Client: The target is a bacterial transferase hexapeptide repeat protein: MDASDKKLTEQIIAQNQRLLQNLDTQRHCSCEVRQLISEITGRSVPSSTEIRVPFYSDYGRNIKLGERVFINANVMMVDLGGITIEDDALIGPGAYLISVNHQLKPEHRKELQLKPVVIKKNAWIGAKATILPGVTVGENAVVAAGAVVSKNVPANTVVAGVPAKVIKKIED

The starting nanobody is: QLQLVESGGGLVQAGGSLRLSCTASGSDYDMGWFRQGPGKEREFVAVITWNGDVTYYVDSVKGRFTISRDNAKNTLYLQMNSLKSEDTAVYYCAAKEFGYLKFNYWGKGTRVTVSS

Computed backbone of the complex, before any changes:
Amino acid sequence: MDASDKKLTEQIIAQNQRLLQNLDTQRHCSCEVRQLISEITGRSVPSSTEIRVPFYSDYGRNIKLGERVFINANVMMVDLGGITIEDDALIGPGAYLISVNHQLKPEHRKELQLKPVVIKKNAWIGAKATILPGVTVGENAVVAAGAVVSKNVPANTVVAGVPAKVIKKIED
Amino acid sequence: QLQLVESGGGLVQAGGSLRLSCTASGSDYDMGWFRQGPGKEREFVAVITWNGDVTYYVDSVKGRFTISRDNAKNTLYLQMNSLKSEDTAVYYCAAKEFGYLKFNYWGKGTRVTVSS
């Protein structure tokens, strides 16, 4: 990351931290929560979408939220690599959505590897589940509580465990 | 694919002003201006977030240049005032795709020449 990109990113992170401190430490009605999240993401939050506090994002600007999304308390988004949450998705309390890796080679360890996370329509991310960089969770899929998901989750399946594996198909 | 087209370059005397424009084929991008002077490496000039709420400038242009955008027209601007001969360069519009940290789309550039 060159010097100009680093400085812009640092400014955005600093603004995000101020917004998060306000969001998570002050009393807010639901409309005020949506307003602050819209400032964090730089995108309007649909009136049909609910975010419970506390909420965390490391960057903020690389989050897209669809209609009728519900994000429960203590969700953490490491969104530098992009996080998209499509319509009707449910994000359980304490879930981690992670779009950033570091390089595996020791001599490059401090370099970032960005890979987007996508939560497709009507997917359900269980409490304390971790979604790792580059994962797409397919439409209607369920990620069981506590799962660590390192691979894409097919639509209409349930995955569980560490590492998460498909344990069930969801009947239409 | 995002296309970026710069315009507004030209010849201007030192102390003068010039406004550069960059038309984009979309608007969901952080955008910036870079420049490359004769015999020099390309350098950062200014950046603006996609919704316009954060800007940052290289020190040598602070107070003289203003970056702005009009998302209804998908257009990025650079207002350059109090121009100096050191500002002579090809100016490039650049954009950063959602989920990226580095500028990954570049225009072809527009030439600005500041004469004494």
């Amino acid at each position: 990351m060159d010097a100009s990109d680093k400085k812009l990113t640092e400014q955005i992170i600093a603004q995000n931290q101020r917004l998060l401190q306000n969001l998570d430490t002050q009393r807010h009605c639901s409309c005020e929560v949506r307003q602050l999240i819209s400032e964090i993401t730089g995108r309007s939050v649909p009136s049909s979408t609910e975010i419970r506090v506390p909420f965390y994002s490391d960057y903020g600007r690389n989050i897209k939220l669809g209609e009728r999304v519900f994000i429960n308390a203590n969700v953490m988004m490491v969104d530098l690599g992009g996080i998209t949450i499509e319509d009707d998705a449910l994000i359980g309390p304490g879930a981690y959505l992670i779009s950033v890796n570091h390089q595996l080679k020791p001599e490059h360890r401090k370099e970032l590897q960005l890979k987007p996370v996508v939560i497709k329509k009507n997917a359900w991310i269980g409490a304390k589940a971790t979604i790792l960089p580059g994962v797409t969770v397919g439409e209607n899929a369920v990620v069981a509580a506590g799962a660590v998901v390192s691979k894409n989750v097919p639509a209409n399946t349930v995955v569980a465990g560490v590492p998460a594996k498909v344990i069930k198909k969801i009947e239409d | 694919q995002l296309q970026l087209v710069e315009s507004g370059g030209g010849l201007v005397q030192a102390g003068g002003s010039l406004r550069l424009s960059c038309t984009a084929s979309g608007s969901d991008y952080d955008m910036g201006w870079f420049r490359q002077g004769p015999g020099k490496e390309r350098e950062f000039v200014a950046v603006i977030t996609w919704n316009g709420d954060v800007t940052y400038y290289v020190d040598s242009v602070k107070g003289r240049f203003t970056i702005s955008r009009d998302n209804a027209k998908n257009t990025l601007y650079l207002q350059m005032n109090s121009l100096k001969s050191e500002d002579t360069a090809v100016y490039y519009c650049a954009a950063k795709e959602f989920g990226y940290l580095k500028f990954n789309y570049w225009g072809k550039g527009t030439r600005v020449t500041v004469s004494s």

Where do they meet?

Consultant: On the target's N-terminal helix, the stretch around Arg43, and loops and strands around Asn62 and Gly82. Numbering is sequential along each chain, not an antibody scheme. All structures and binding outcomes here are computed rather than measured.

Client: What does T49I/K102H do to affinity?

Consultant: It raises predicted affinity. Binder Ile49 rests against target Arg61, and His102 against target Met1, where the old residues only grazed the surface. Either change could be responsible. This variant becomes the parent sequence, which stays the basis for comparison until something improves on it.

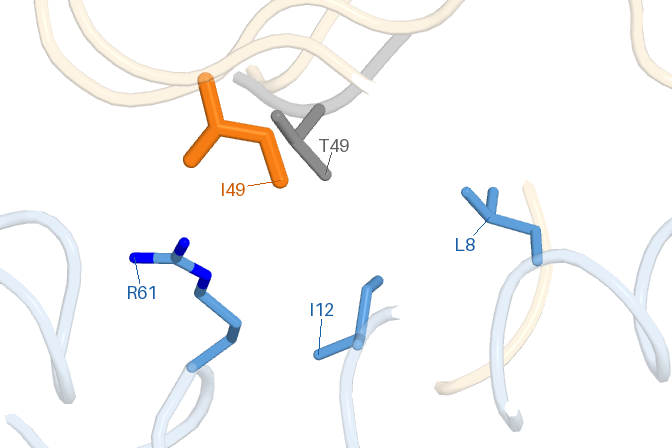
T49I near target Leu8, Ile12 and Arg61, with the old side chain gray, the new one orange and target residues blue. Throughout, dashed lines are the polar contacts of just the one model drawn; the text goes by what most predictions agree on, which may be fewer bonds.

Client: Is W50P/V54Q tolerated without loss of affinity?

Consultant: Yes, and modelled affinity improves. Binder Pro50 gives up most of tryptophan's contact with target Gly42 and Arg43, but Gln54 hydrogen-bonds to target Gln15 and meets Glu39. Its longer, polar side chain may suit these neighbours better than valine. Both changes carry forward.

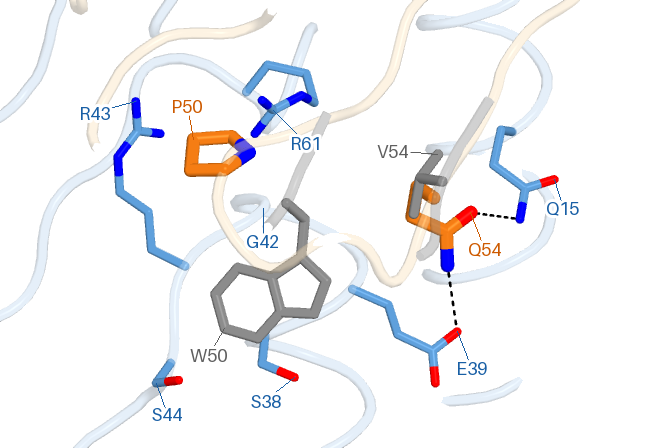
W50P/V54Q beside target Gln15, Glu39, Gly42 and Arg43.

Client: Would K96L/F98Y make binding worse or better?

Consultant: Much worse, by prediction. In the parent sequence, Lys96 hydrogen-bonds to target Tyr59, while Phe98 nestles among target Arg43, Asn62, Ile63, Lys64 and Gly82. The variant cannot be placed reliably, so its contacts offer no explanation.

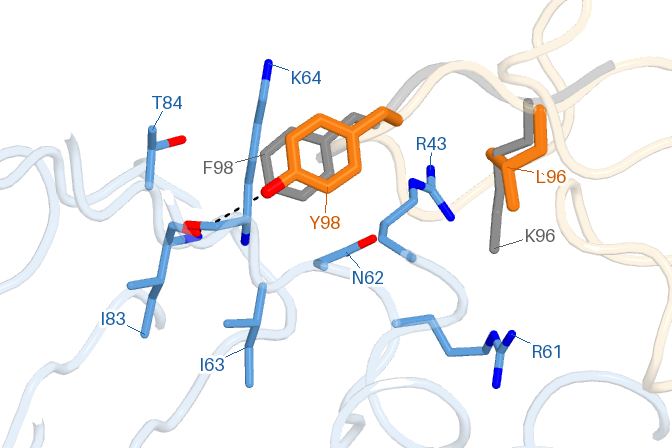
K96L/F98Y near target Arg43, Asn62 and Lys64.

Client: Say we engineer in D28Q/F98D. Gain, loss or no real change?

Consultant: A large predicted loss. Binder Gln28 loses aspartate's salt bridges to target Arg43 and Lys64. Binder Asp98 pairs with that arginine instead, apparently a poor exchange for those bridges and the ring's packing.

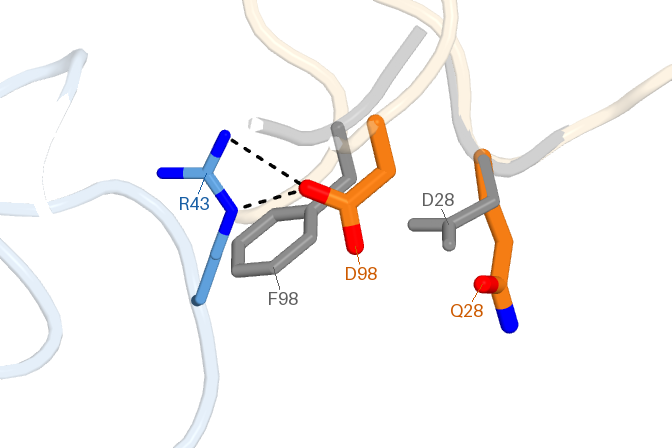
D28Q/F98D beside target Arg43, with the old binder laid onto the new pose.

Client: Would D28Q/P50R/L101W hurt how the binder sticks?

Consultant: Yes, it's predicted to hurt. Binder Asp28's bridges disappear again. Arg50 bonds to the backbone of target Gly42 but brings positive charge near target Arg43, probably unfavorably. Binder Trp101 trades leucine's contact with target Tyr59 for Met1 and Leu80.

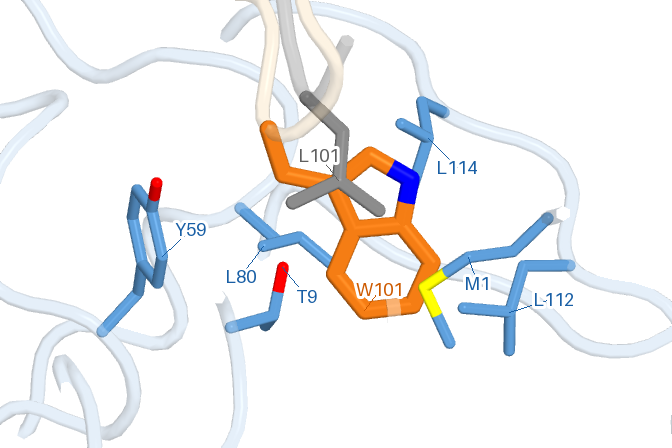
L101W among target Met1, Tyr59 and Leu80.

Client: What does Q54R/F98G do to affinity?

Consultant: It lowers computed affinity sharply. Binder Arg54 touches target Gln15 without the former hydrogen bond, and Gly98 has no side chain to replace the ring. Binder Asp28's bridges also vanish, suggesting the ring helps seat that region.

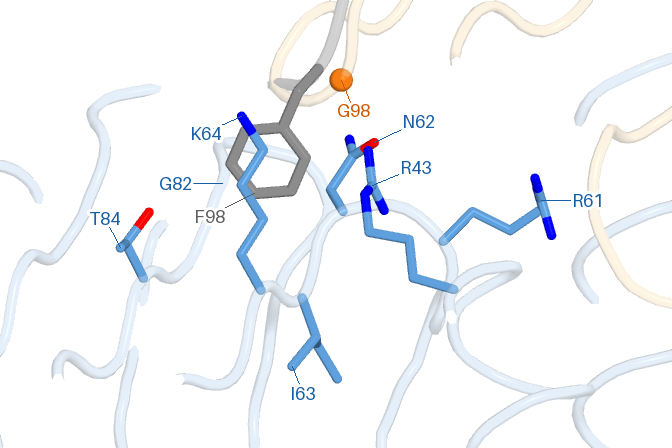
F98G facing target Arg43, Asn62, Ile63 and Lys64.

Client: Is F98P/H102K tolerated?

Consultant: No, predicted affinity is lost. Of the ring's partners, binder Pro98 keeps only target Arg43, and binder Gly99 loses its backbone bond to target Asn62. Lys102 meets target Met1 as histidine did, so proline seems the likelier cause.

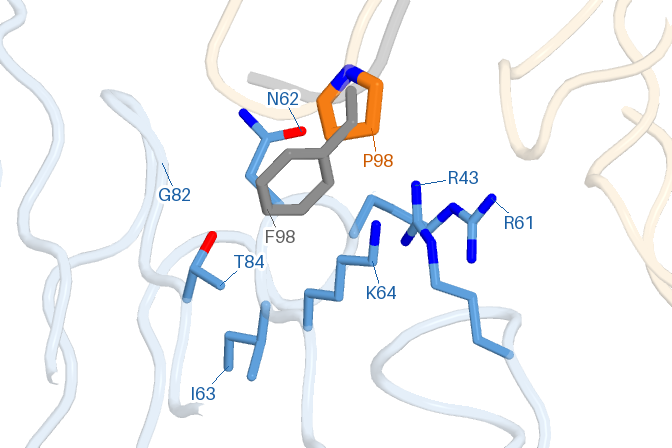
F98P near target Arg43, Asn62 and Lys64.

Client: Hypothetically, is F98G/G99P worse or better?

Consultant: Far worse in the model. Binder Gly98 hardly reaches the target, and Asp28's bridges go. Binder Pro99 touches target Gly82 but loses glycine's bond to Asn62, perhaps because proline constrains the backbone and lacks an amide hydrogen.

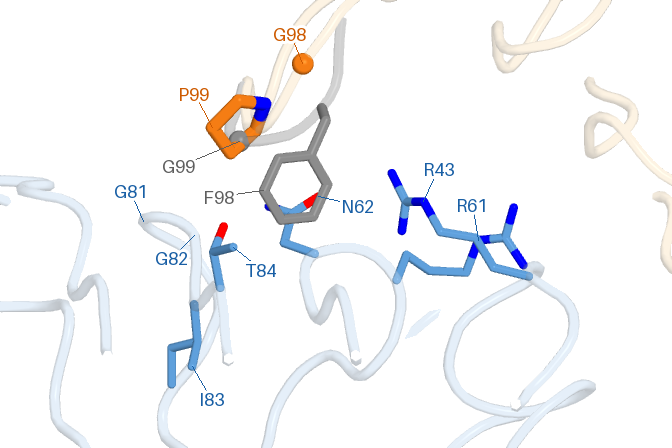
F98G/G99P beside target Arg43, Asn62 and Gly82.

Client: Suppose we introduce D30Q/F98V. Gain or loss?

Consultant: A heavy loss is expected. Binder Asp30's charge, which pairs with target Arg61, is removed along with the ring at 98. No dependable arrangement emerges, so the cause remains uncertain.

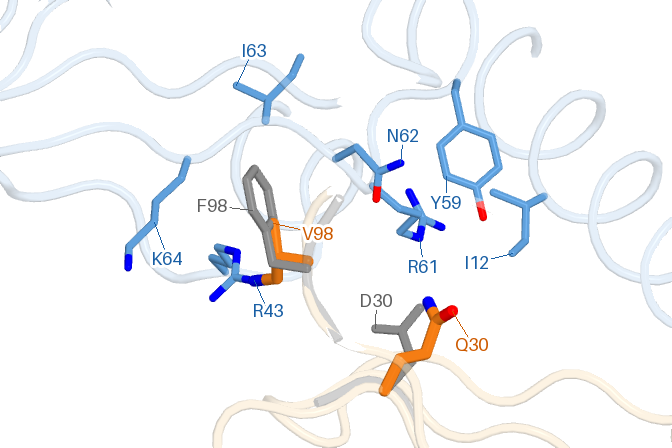
D30Q/F98V near target Arg43, Arg61 and Asn62.

Client: Would I49T/H102K hurt binding?

Consultant: No, it's predicted to help greatly, and becomes the parent sequence. Binder Thr49 retains target Gly42 and Arg61, and Lys102 retains target Met1. Nearby, binder Pro50 gains packing against target Gly42 and Arg43, and binder Asn51 against that arginine. This reverses the first variant, so preferences may depend on Pro50 and Gln54 being present, though the contacts don't fully explain it.

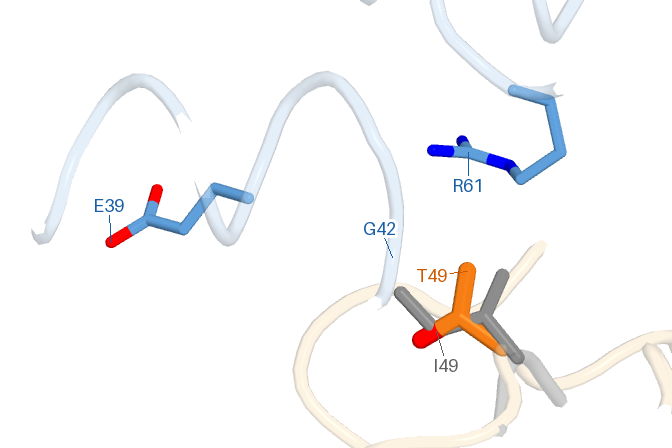
I49T beside target Glu39, Gly42 and Arg61.

Client: What does Q54R/F98G do in this parent sequence?

Consultant: Predicted affinity again falls steeply. Binder Arg54 replaces hydrogen bonds to target Gln15 and Glu39 with a salt bridge to the latter, while Gly98 only skims the ring's site. The new charge pair apparently cannot compensate.

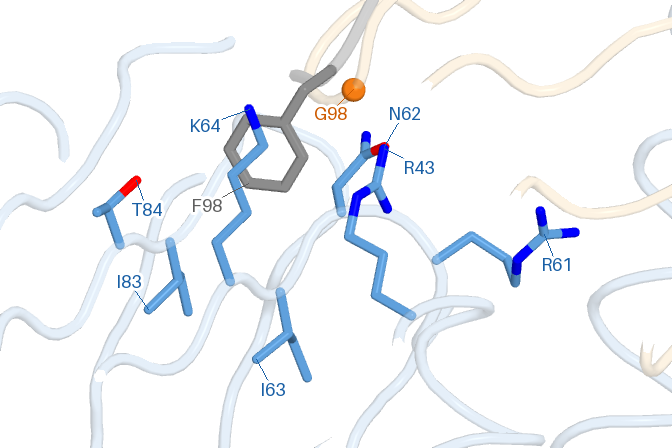
F98G near target Arg43, Asn62, Ile63 and Lys64.

Client: Can the binder take Q54T/G99N without losing affinity?

Consultant: No, computed affinity drops. Binder Thr54 seems too short for glutamine's hydrogen bonds. With asparagine at 99, binder positions 99 and 100 both lose their backbone bonds to target Asn62.

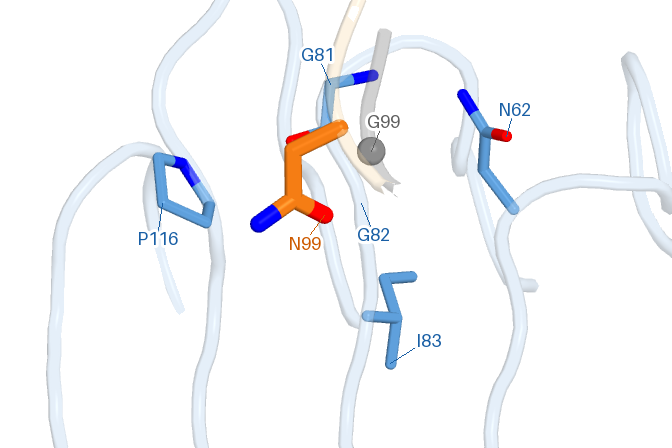
G99N beside target Asn62, Gly81 and Gly82.

Client: Would Q54R/G99I bind worse or better?

Consultant: Much worse, the model predicts. Binder Arg54 again swaps its hydrogen bonds for a bridge to target Glu39. Ile99 contacts target Gly81 and Gly82, but both backbone bonds to target Asn62 disappear. Glycine may permit a loop shape that larger residues disturb.

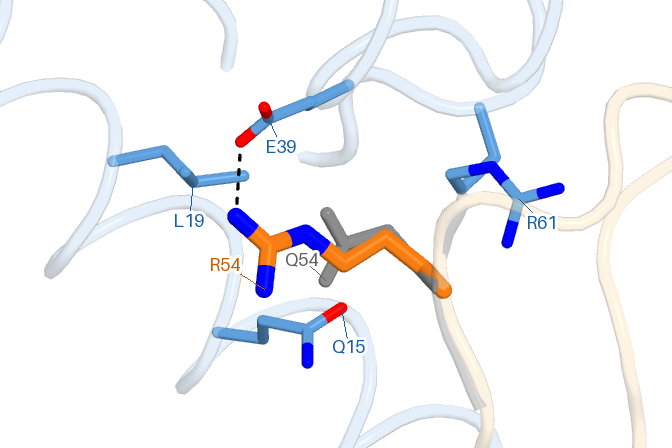
Q54R among target Gln15, Leu19 and Glu39.

Client: Say we make N51T/D53A. Gain, loss or neither?

Consultant: No real predicted change, so the parent sequence stays. Binder Thr51 keeps asparagine's bonds to target Gly42 but loses that to Ser38. Ala53 removes a negative charge beside target Glu39. These effects may cancel, or both be small.

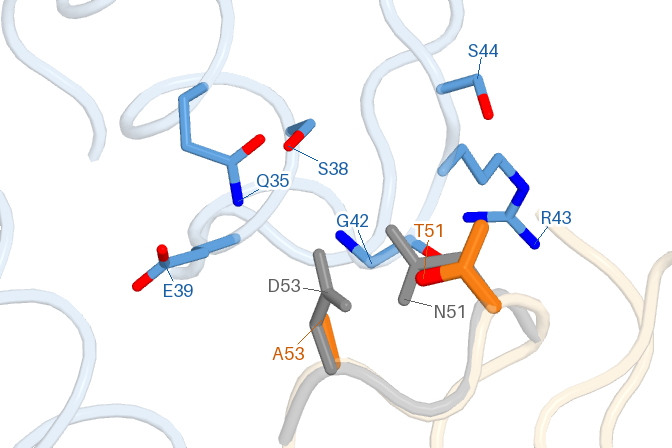
N51T/D53A near target Ser38, Glu39 and Gly42.

Client: Would N51S/F98L/K102R hurt?

Consultant: Yes, weaker binding is expected. Binder Leu98 keeps target Asn62 and Ile63 but loses Arg43 and Lys64, suggesting hydrophobicity alone is insufficient. However, binder Ser51 also loses target Ser38 and Arg43. Arg102 still meets target Met1.

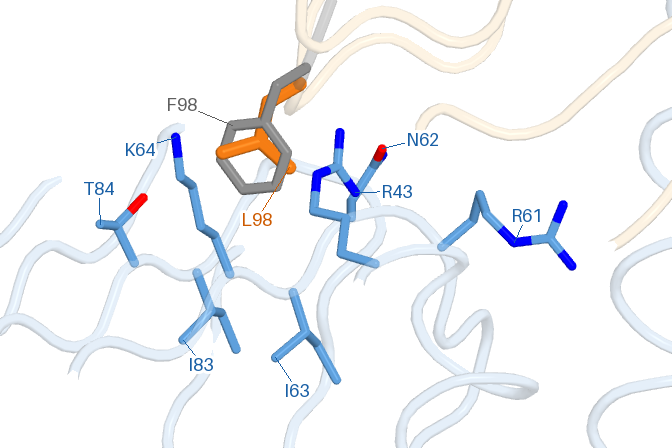
F98L facing target Arg43, Asn62, Ile63 and Lys64.

Client: What does P50W/F98I do to affinity?

Consultant: It greatly lowers predicted affinity. Binder Pro50 and Phe98 both lie against target Arg43, so reshaping both could disrupt that patch, but there is no trustworthy pose to confirm it.

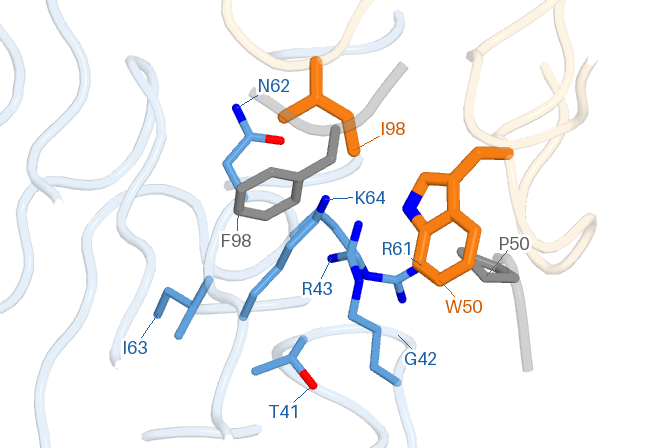
P50W/F98I around target Gly42, Arg43 and Asn62.

Client: Is D53S/Y100S/F103M tolerated?

Consultant: Yes, and predicted affinity improves, so these changes stay. Binder Ser53 touches target Glu39 without aspartate's like charge, Ser100 preserves the backbone bond to target Asn62, and Met103 largely gives up phenylalanine's contact with target Leu8. Reduced repulsion is plausible, but no change is isolated, and N51T/D53A removes the same charge without benefit.

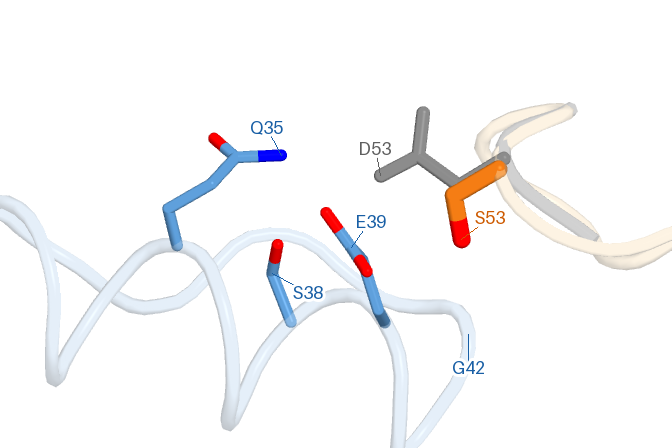
D53S beside target Ser38, Glu39 and Gly42.

Client: Which variant ranks best overall?

Consultant: That one, predicted to bind far better than the start. It carries W50P/D53S/V54Q/Y100S/F103M: QLQLVESGGGLVQAGGSLRLSCTASGSDYDMGWFRQGPGKEREFVAVITPNGSQTYYVDSVKGRFTISRDNAKNTLYLQMNSLKSEDTAVYYCAAKEFGSLKMNYWGKGTRVTVSS

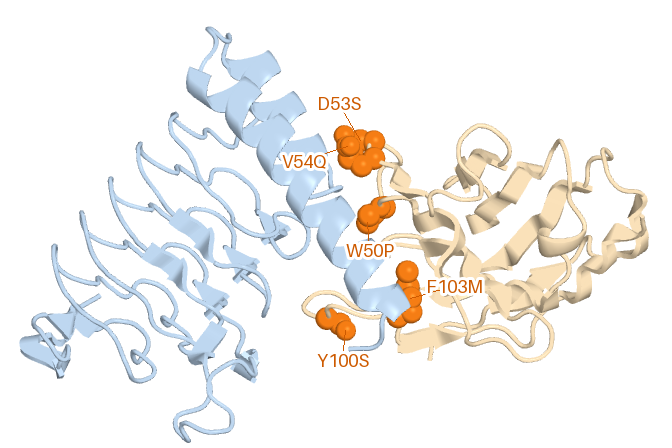
The final complex, with the target pale blue, the binder pale orange and side chains differing from the start as orange spheres.

Client: What does this target want from a binder?

Consultant: The predictions favor binder Phe98 against target Arg43 and Asn62 through Lys64, with acidic Asp28 pairing with the two basic residues there. Every variant replacing either fares worse, though always with other changes present. They also favor glycine at binder position 99, where its backbone and that of position 100 bond to target Asn62.

Elsewhere, they favor a long, neutral hydrogen bonder at 54 reaching target Gln15, compact Thr49 and Pro50 against target Gly42, and possibly a small uncharged residue at 53. Binder Phe44, Val47 and Tyr56 cover the target's N-terminal helix, though no variant tests them. Avoid like charges near target Arg43 or Glu39, and avoid trading ring packing or backbone bonds for a new salt bridge.